# Fitting a nanobody to molybdopterin converting factor, subunit 2

A protein surface that mixes charged and nonpolar groups poses two chemical problems at once. Nonpolar side chains need a partner of complementary shape, while charged groups need compensation for the water they lose on burial. The site considered here, on subunit 2 of molybdopterin (MPT) converting factor from Thermoplasmatales, presents both kinds of group across helices, strands and loops.

Target sequence: MIEFTNDKINKDKIIDSLRSGMAGAIVTFSGTVRSFDETSDNIRALYYEAYIDMAESIIRGIIDDAKSRYNIIDASVSQRLGIIPVGDESIYIAVSAPHRNDAFDACRFIIDRIKTEPPIWKKEIYNDSELWKSDFK

Starting nanobody sequence: QVQLQESGGGLVQAGGSLRLSCAASGFVESINIMGWYRQAPGKEREFVAAIVRDGYTYYADSVKGRFTISRDNAKNTVYLQMNSLKPEDTAVYYCAAVIAESSYGIIYWGQGTQVTVSS

Predicted starting complex, target first:
Amino acid sequence: MIEFTNDKINKDKIIDSLRSGMAGAIVTFSGTVRSFDETSDNIRALYYEAYIDMAESIIRGIIDDAKSRYNIIDASVSQRLGIIPVGDESIYIAVSAPHRNDAFDACRFIIDRIKTEPPIWKKEIYNDSELWKSDFK
Amino acid sequence: QVQLQESGGGLVQAGGSLRLSCAASGFVESINIMGWYRQAPGKEREFVAAIVRDGYTYYADSVKGRFTISRDNAKNTVYLQMNSLKPEDTAVYYCAAVIAESSYGIIYWGQGTQVTVSS
């Protein structure tokens, strides 16, 4: 499953979609918004945008490539768009596999490629007036 | 500041082949993704293929195995080799280039080239 949403990511729904009698492991990655980076220590939120149809096609190709390299059953990617406050998830990835090594390796492979390939961008929001203006509009 | 010029469209019989080209000019060093979309009459524009900066290629399911995207970095040109063409491949094909800035992205479009596949 590949999802782009403006709402908080429903992690329980994603994990439930991956349950299988064939699965010995589910590995997940939560990308969360920090209040700092290498250049700032006052981040209040991130604003994410994407060209969704291209991003979905690229992420599907990344998942297919992971399936060809690792023995996995399924993978799910949920990307949150819009304003994401500090502490919330911006991305959630779940991978099911018969064995844990494949689940870990595939999850790492997927997030590393998602960070560089699809047309997904983020903007840092530093002040509460920008945050409140965006939330009410 | 990226300009895209497509070429290679035309009329072809079903089962035939065409090769589309898209030459990029301007700030080409900032292009992260080049690709192709198509739009048939009365339909929405749909993704066809993309090539990313590190060389990975991606395809829509409807063209996988029949179309191949490639890039000549020296010429800043991408190609779409279209084999085993079907009448449902008839569309205007648009080149796209995605530019990544530090906090946002921009997509540039070519003017399109017509591909017509006769039965």
């Amino acid at each position: 499953m590949i999802e782009f949403t403006n709402d908080k990511i429903n992690k329980d729904k994603i994990i439930d979609s991956l349950r299988s009698g064939m699965a010995g492991a589910i590995v997940t990655f939560s990308g969360t918004v920090r209040s700092f980076d290498e250049t700032s220590d006052n981040i209040r939120a991130l604003y994410y945008e994407a060209y969704i149809d291209m991003a979905e096609s690229i992420i599907r190709g990344i998942i297919d490539d992971a399936k060809s390299r690792y023995n996995i059953i399924d993978a799910s990617v949920s990307q949150r768009l819009g304003i994401i406050p500090v502490g919330d998830e911006s991305i959630y990835i779940a991978v099911s596999a018969p064995h844990r090594n494949d689940a870990f390796d595939a999850c790492r492979f997927i997030i590393d490629r998602i960070k560089t390939e699809p047309p997904i961008w983020k903007k840092e929001i530093y002040n509460d007036s920008e945050l409140w203006k965006s939330d009410f509009k | 500041q990226v300009q895209l010029q497509e070429s290679g469209g035309g009329l072809v019989q079903a089962g035939g082949s065409l090769r589309l080209s898209c030459a990029a000019s301007g700030f080409v060093e900032s292009i992260n993704i080049m690709g192709w979309y198509r739009q048939a009459p009365g339909k929405e524009r749909e993704f066809v293929a993309a090539i990313v900066r590190d060389g990975y290629t991606y395809y829509a399911d409807s063209v996988k195995g029949r179309f191949t995207i490639s890039r000549d970095n020296a010429k800043n040109t991408v190609y779409l080799q279209m084999n085993s063409l079907k009448p449902e491949d008839t569309a205007v094909y648009y080149c796209a280039a995605v530019i990544a800035e530090s906090s946002y992205g921009i997509i540039y479009w070519g003017q399109g080239t017509q591909v017509t596949v006769s039965s």

Residues are numbered sequentially along each chain, without an antibody numbering scheme. Every structure and every effect on binding described here is computed, and none is measured. Each variant carries one replacement and is compared with the baseline, the best design up to that point.

## Contacts across the three binding loops

The first variant has phenylalanine in place of Tyr58, in the binder's CDR2, and its predicted binding is much weaker. In the baseline, the tyrosine lies against target Ile58, Gly61 and Ile62 and hydrogen-bonds to target Arg113 and Glu117. With phenylalanine, the calculation finds no reliable arrangement of the complex. The two side chains differ only by a hydroxyl, which suggests that its hydrogen bonds help to anchor the binder.

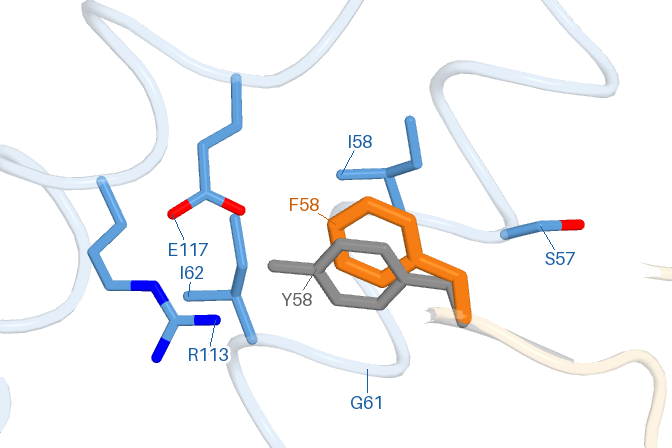
Phenylalanine (orange) in place of binder Tyr58 (gray), overlaid on the baseline pose, with target residues including Ile58, Arg113 and Glu117 in blue. Here and below, any dashes link polar atoms that lie close in one sampled model; the description keeps to bonds found in a majority of the models.

Valine in place of Ile33, in CDR1, leaves predicted binding about the same. Isoleucine touches target Met54 and Pro119, whereas the shorter valine touches target Met54 and Ile58, and binder Ala100 takes up the contact with Pro119. The exchange of nonpolar contacts appears roughly even, and the baseline keeps isoleucine.

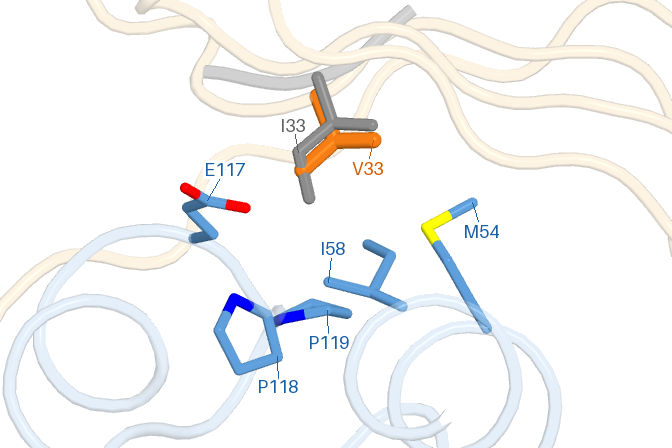
Valine in place of binder Ile33, with target Met54, Ile58 and Pro119.

In CDR3, phenylalanine in place of Ser103 makes no appreciable difference to the calculation. Serine rests against target Lys123, while phenylalanine finds no consistent partner. The lost contact probably contributes little, and serine stays.

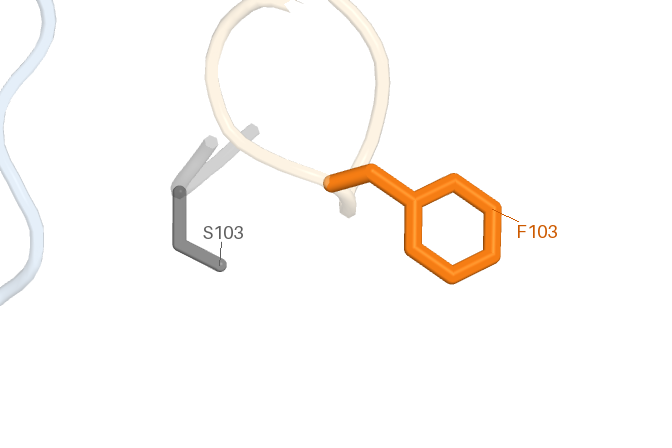
Phenylalanine in place of binder Ser103, with the baseline binder overlaid on the new pose and no target residue near enough to show.

With asparagine in place of Tyr56, in CDR2, predicted binding is stronger. The tyrosine leans on target Arg113; the asparagine instead forms a hydrogen bond to target Glu117. An amide is a good donor to a carboxylate, and this pairing seems to be worth more than the ring contact it supplants. Asn56 enters the baseline.

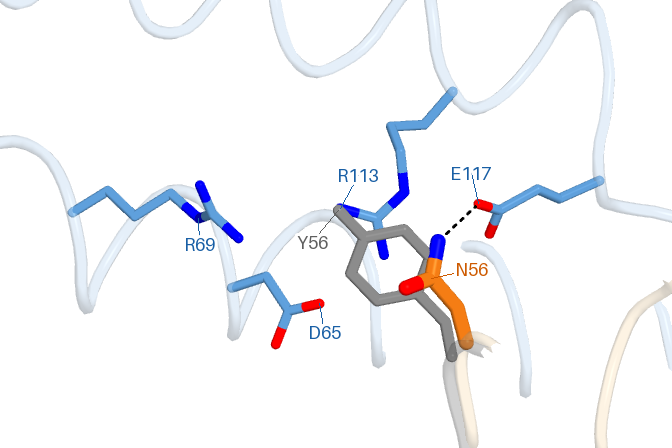
Asparagine in place of binder Tyr56, with target Asp65, Arg69, Arg113 and Glu117.

Tyrosine in place of Ser103 is neither favored nor disfavored by the calculation. It lies against target Lys123, as serine does, so the larger CDR3 side chain gains no additional partner. The baseline is unchanged.

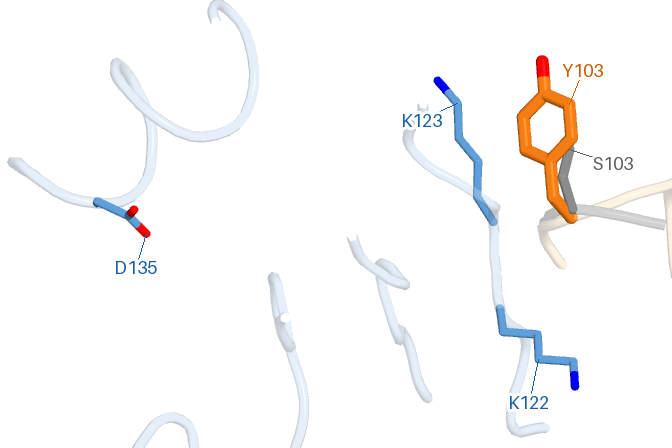
Tyrosine in place of binder Ser103, with target Lys122, Lys123 and Asp135.

Glutamine in place of binder Tyr58 is strongly disfavored by the calculation. The baseline tyrosine fits against the target helix bearing Ile58, Gly61 and Ile62, and against Glu117, while hydrogen-bonding to Arg113 and Glu117. The variant cannot be placed on the target with confidence. Glutamine can form hydrogen bonds, but it presumably lacks the reach and broad, rigid surface that this CDR2 position requires.

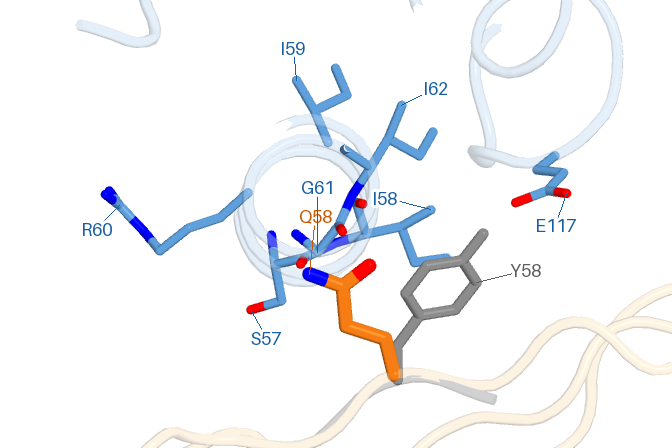
Glutamine in place of binder Tyr58, overlaid on the baseline pose, with target Ile58, Gly61, Ile62 and Glu117.

## The nonpolar surface around target Pro119

Valine in place of Ile33, now in a baseline containing Asn56, gives stronger predicted binding. As before, this CDR1 residue keeps target Met54 and trades target Pro119 for Ile58, while binder Ala100 meets Pro119. These contacts do not explain why the outcome differs this time, although the value of a replacement can depend on the sequence around it. Val33 is carried forward.

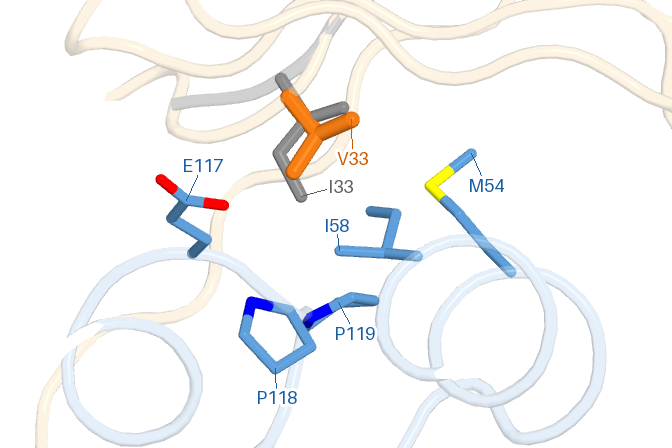
Valine in place of Ile33 in the Asn56 binder, with target Met54, Ile58 and Pro119.

When CDR3 carries tyrosine in place of Gly105, predicted binding is much weaker. Glycine only grazes target Trp121, whereas tyrosine presses against it and makes a backbone hydrogen bond to target Tyr51. Elsewhere, however, binder Tyr37 loses its hydrogen bond to target Asp53, and binder Ala100 leaves target Pro119. Accommodating the ring may shift the binder at the expense of other contacts. Glycine is retained.

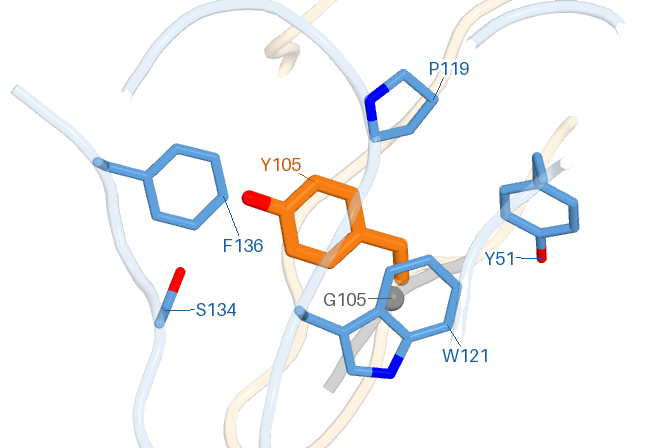
Tyrosine in place of binder Gly105, with target Tyr51, Pro119 and Trp121.

## Polar positions in and around the interface

The calculation favors glutamine in place of Asp54, in the binder's CDR2. Aspartate holds a negative charge close to that of target Glu117. The neutral, longer glutamine hydrogen-bonds to the backbone of target Thr116. Relief of repulsion and the added bond may both contribute, and this variant cannot separate them. Gln54 joins the baseline.

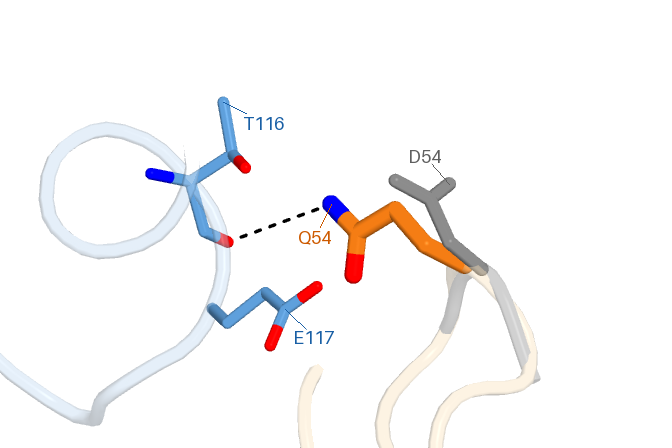
Glutamine in place of binder Asp54, with target Thr116 and Glu117.

Serine in place of Glu101, in CDR3, leaves predicted binding essentially level. Both residues merely brush target Trp121, so neither charge nor length seems to matter much here. The baseline keeps glutamate.

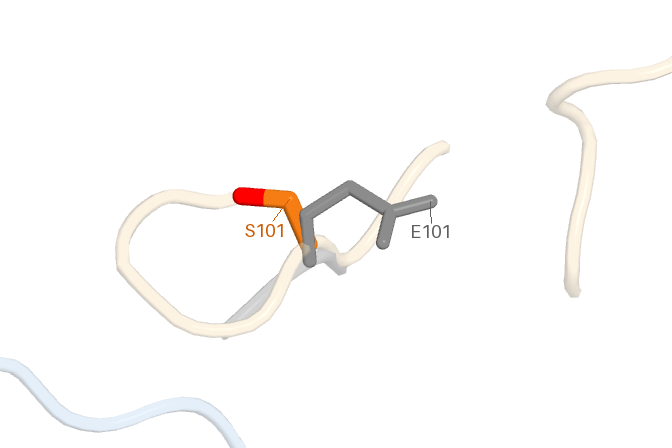
Serine in place of binder Glu101, with no target residue near enough to show.

Isoleucine in place of Asn56 makes predicted binding much weaker. Asparagine both rests on target Glu117 and hydrogen-bonds to it, while isoleucine makes only glancing contact with Glu117 and Arg113. A branched hydrocarbon offers these charged groups no hydrogen bond, and it apparently cannot pack as the original tyrosine does. Asn56 remains in CDR2.

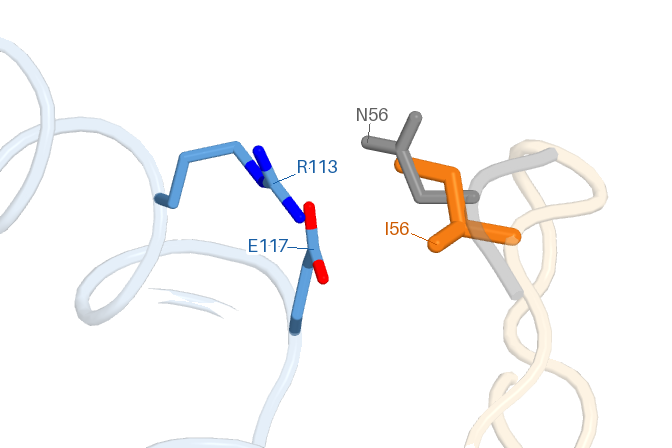
Isoleucine in place of binder Asn56, with target Arg113 and Glu117.

Aspartate in place of Asn32, in CDR1, is disfavored by the calculation. Neither residue has a persistent contact with the target, but binder Val33 loses target Ile58 while binder Val98 gains target Trp121. The added charge may act indirectly by altering the loop, though the contacts leave the cause uncertain. The replacement is dropped.

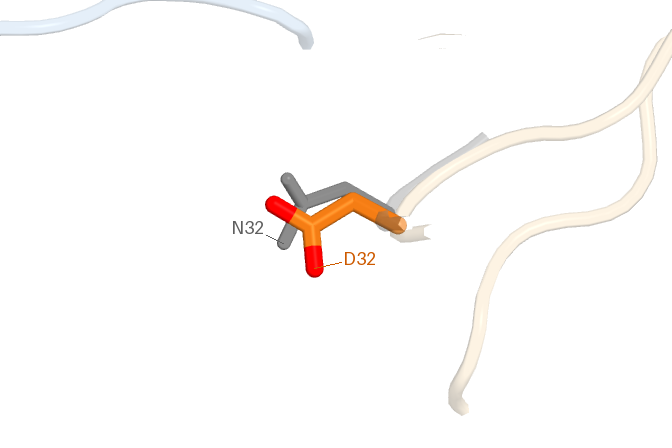
Aspartate in place of binder Asn32, with no target residue near enough to show.

For arginine in place of binder Tyr58, predicted binding is much weaker. Tyrosine's fit against the target helix and its hydrogen bonds to Arg113 and Glu117 give way to a complex with no dependable geometry. Arginine might in principle pair with target Glu117, but it would also bring positive charge near target Arg113. Together with phenylalanine and glutamine, it suggests that this position needs both the ring and the hydroxyl. Tyr58 stays.

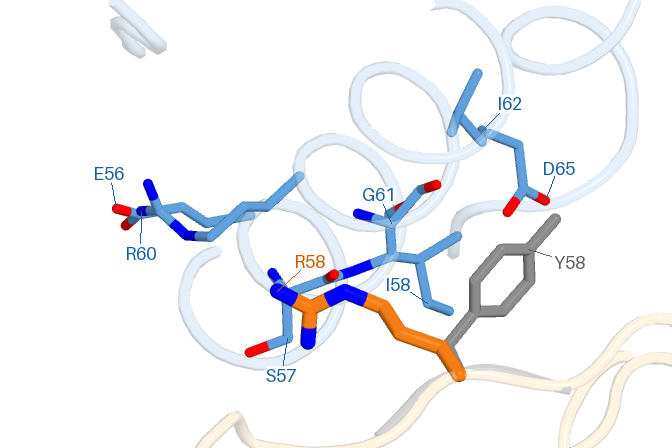
Arginine in place of binder Tyr58, overlaid on the baseline pose, with target Ile58, Gly61, Ile62 and Asp65.

## CDR3 against target Tyr51 and Trp121

Phenylalanine in place of Gly105 weakens predicted binding. Glycine scarcely reaches target Tyr51 and Trp121. Phenylalanine contacts both, along with target Pro119, Ser134 and Phe136, and makes a backbone hydrogen bond to Tyr51. These gains do not account for the outcome. Since both aromatic replacements are disfavored, the loop may depend on glycine's small size or backbone freedom, and the baseline keeps it.

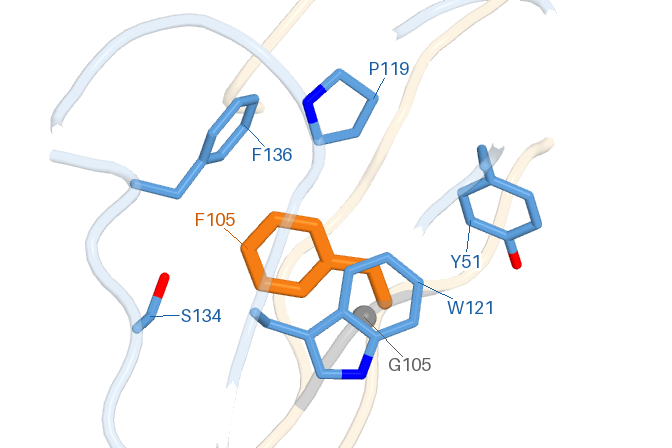
Phenylalanine in place of binder Gly105, with target Tyr51, Pro119, Trp121, Ser134 and Phe136.

The calculation disfavors isoleucine in place of Val98. Either side chain sits against target Tyr51, Met54 and Pro119. With isoleucine, binder Phe47 gains a contact with target Met54, but binder Val33 loses target Ile58. The extra carbon may crowd a space that is already filled and disturb the neighboring fit. Valine is retained.

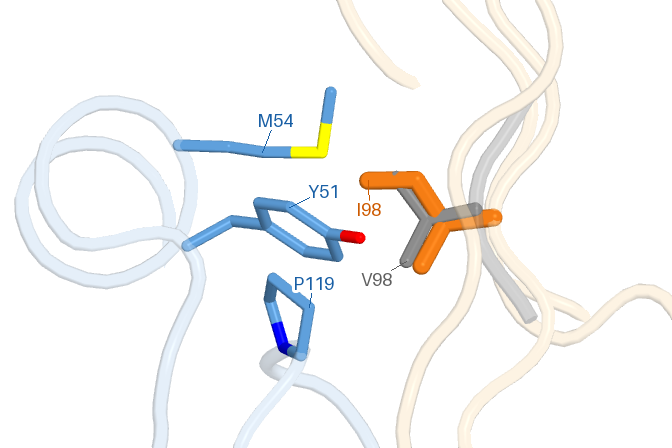
Isoleucine in place of binder Val98, with target Tyr51, Met54 and Pro119.

Valine in place of Ala100 strengthens predicted binding. Alanine reaches only target Pro119, whereas valine spans Pro119 and Trp121. Its branched side chain probably covers nonpolar surface that alanine leaves open. Val100 is adopted.

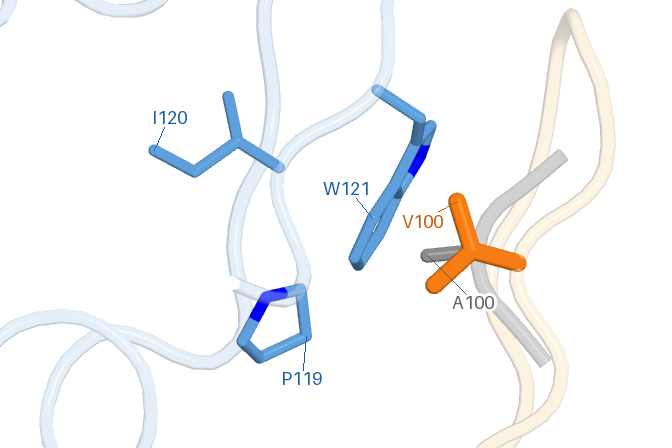
Valine in place of binder Ala100, with target Pro119, Ile120 and Trp121.

## The interface as a whole

The best design of the series combines Val33, Gln54, Asn56 and Val100. Its interface is modelled with confidence, and its predicted binding is much stronger than that of the starting nanobody.

Final sequence: QVQLQESGGGLVQAGGSLRLSCAASGFVESINVMGWYRQAPGKEREFVAAIVRQGNTYYADSVKGRFTISRDNAKNTVYLQMNSLKPEDTAVYYCAAVIVESSYGIIYWGQGTQVTVSS

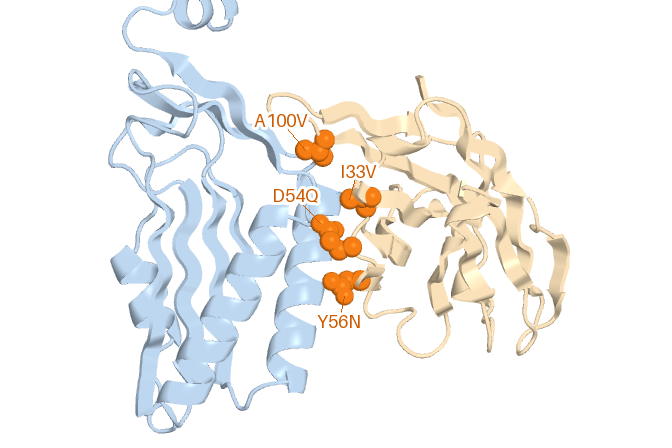
The final complex, with the target in pale blue, the binder in pale orange and the side chains that differ from the start as orange spheres.

Several unvaried binder residues support the modelled interface. In the framework, Tyr37 hydrogen-bonds to target Asp53 and the backbone of target Met54, Phe47 rests on target Ser57, and Lys64 forms a salt bridge with target Asp64, which also lies near the like charge of binder Asp61. In CDR3, Ile107 lies against target Tyr51. No variant tests their individual contributions.

Around target Arg113 and Glu117, the predictions favor hydrogen-bonding partners from CDR2: above all tyrosine at binder position 58, with neutral amides at 54 and 56. Over target Tyr51, Met54, Pro119 and Trp121, they favor compact nonpolar side chains, with valine at binder positions 33, 98 and 100, and glycine at 105. Positions 101 and 103 are indifferent to the replacements examined.

The predictions argue against giving up either the ring or the hydroxyl of binder Tyr58, and against aspartate at 32 or 54, isoleucine at 56 or 98, and an aromatic ring at 105. On this computed evidence, the target is best served by well-placed polar groups at its charged patch and closely fitted, modest side chains over its nonpolar surface.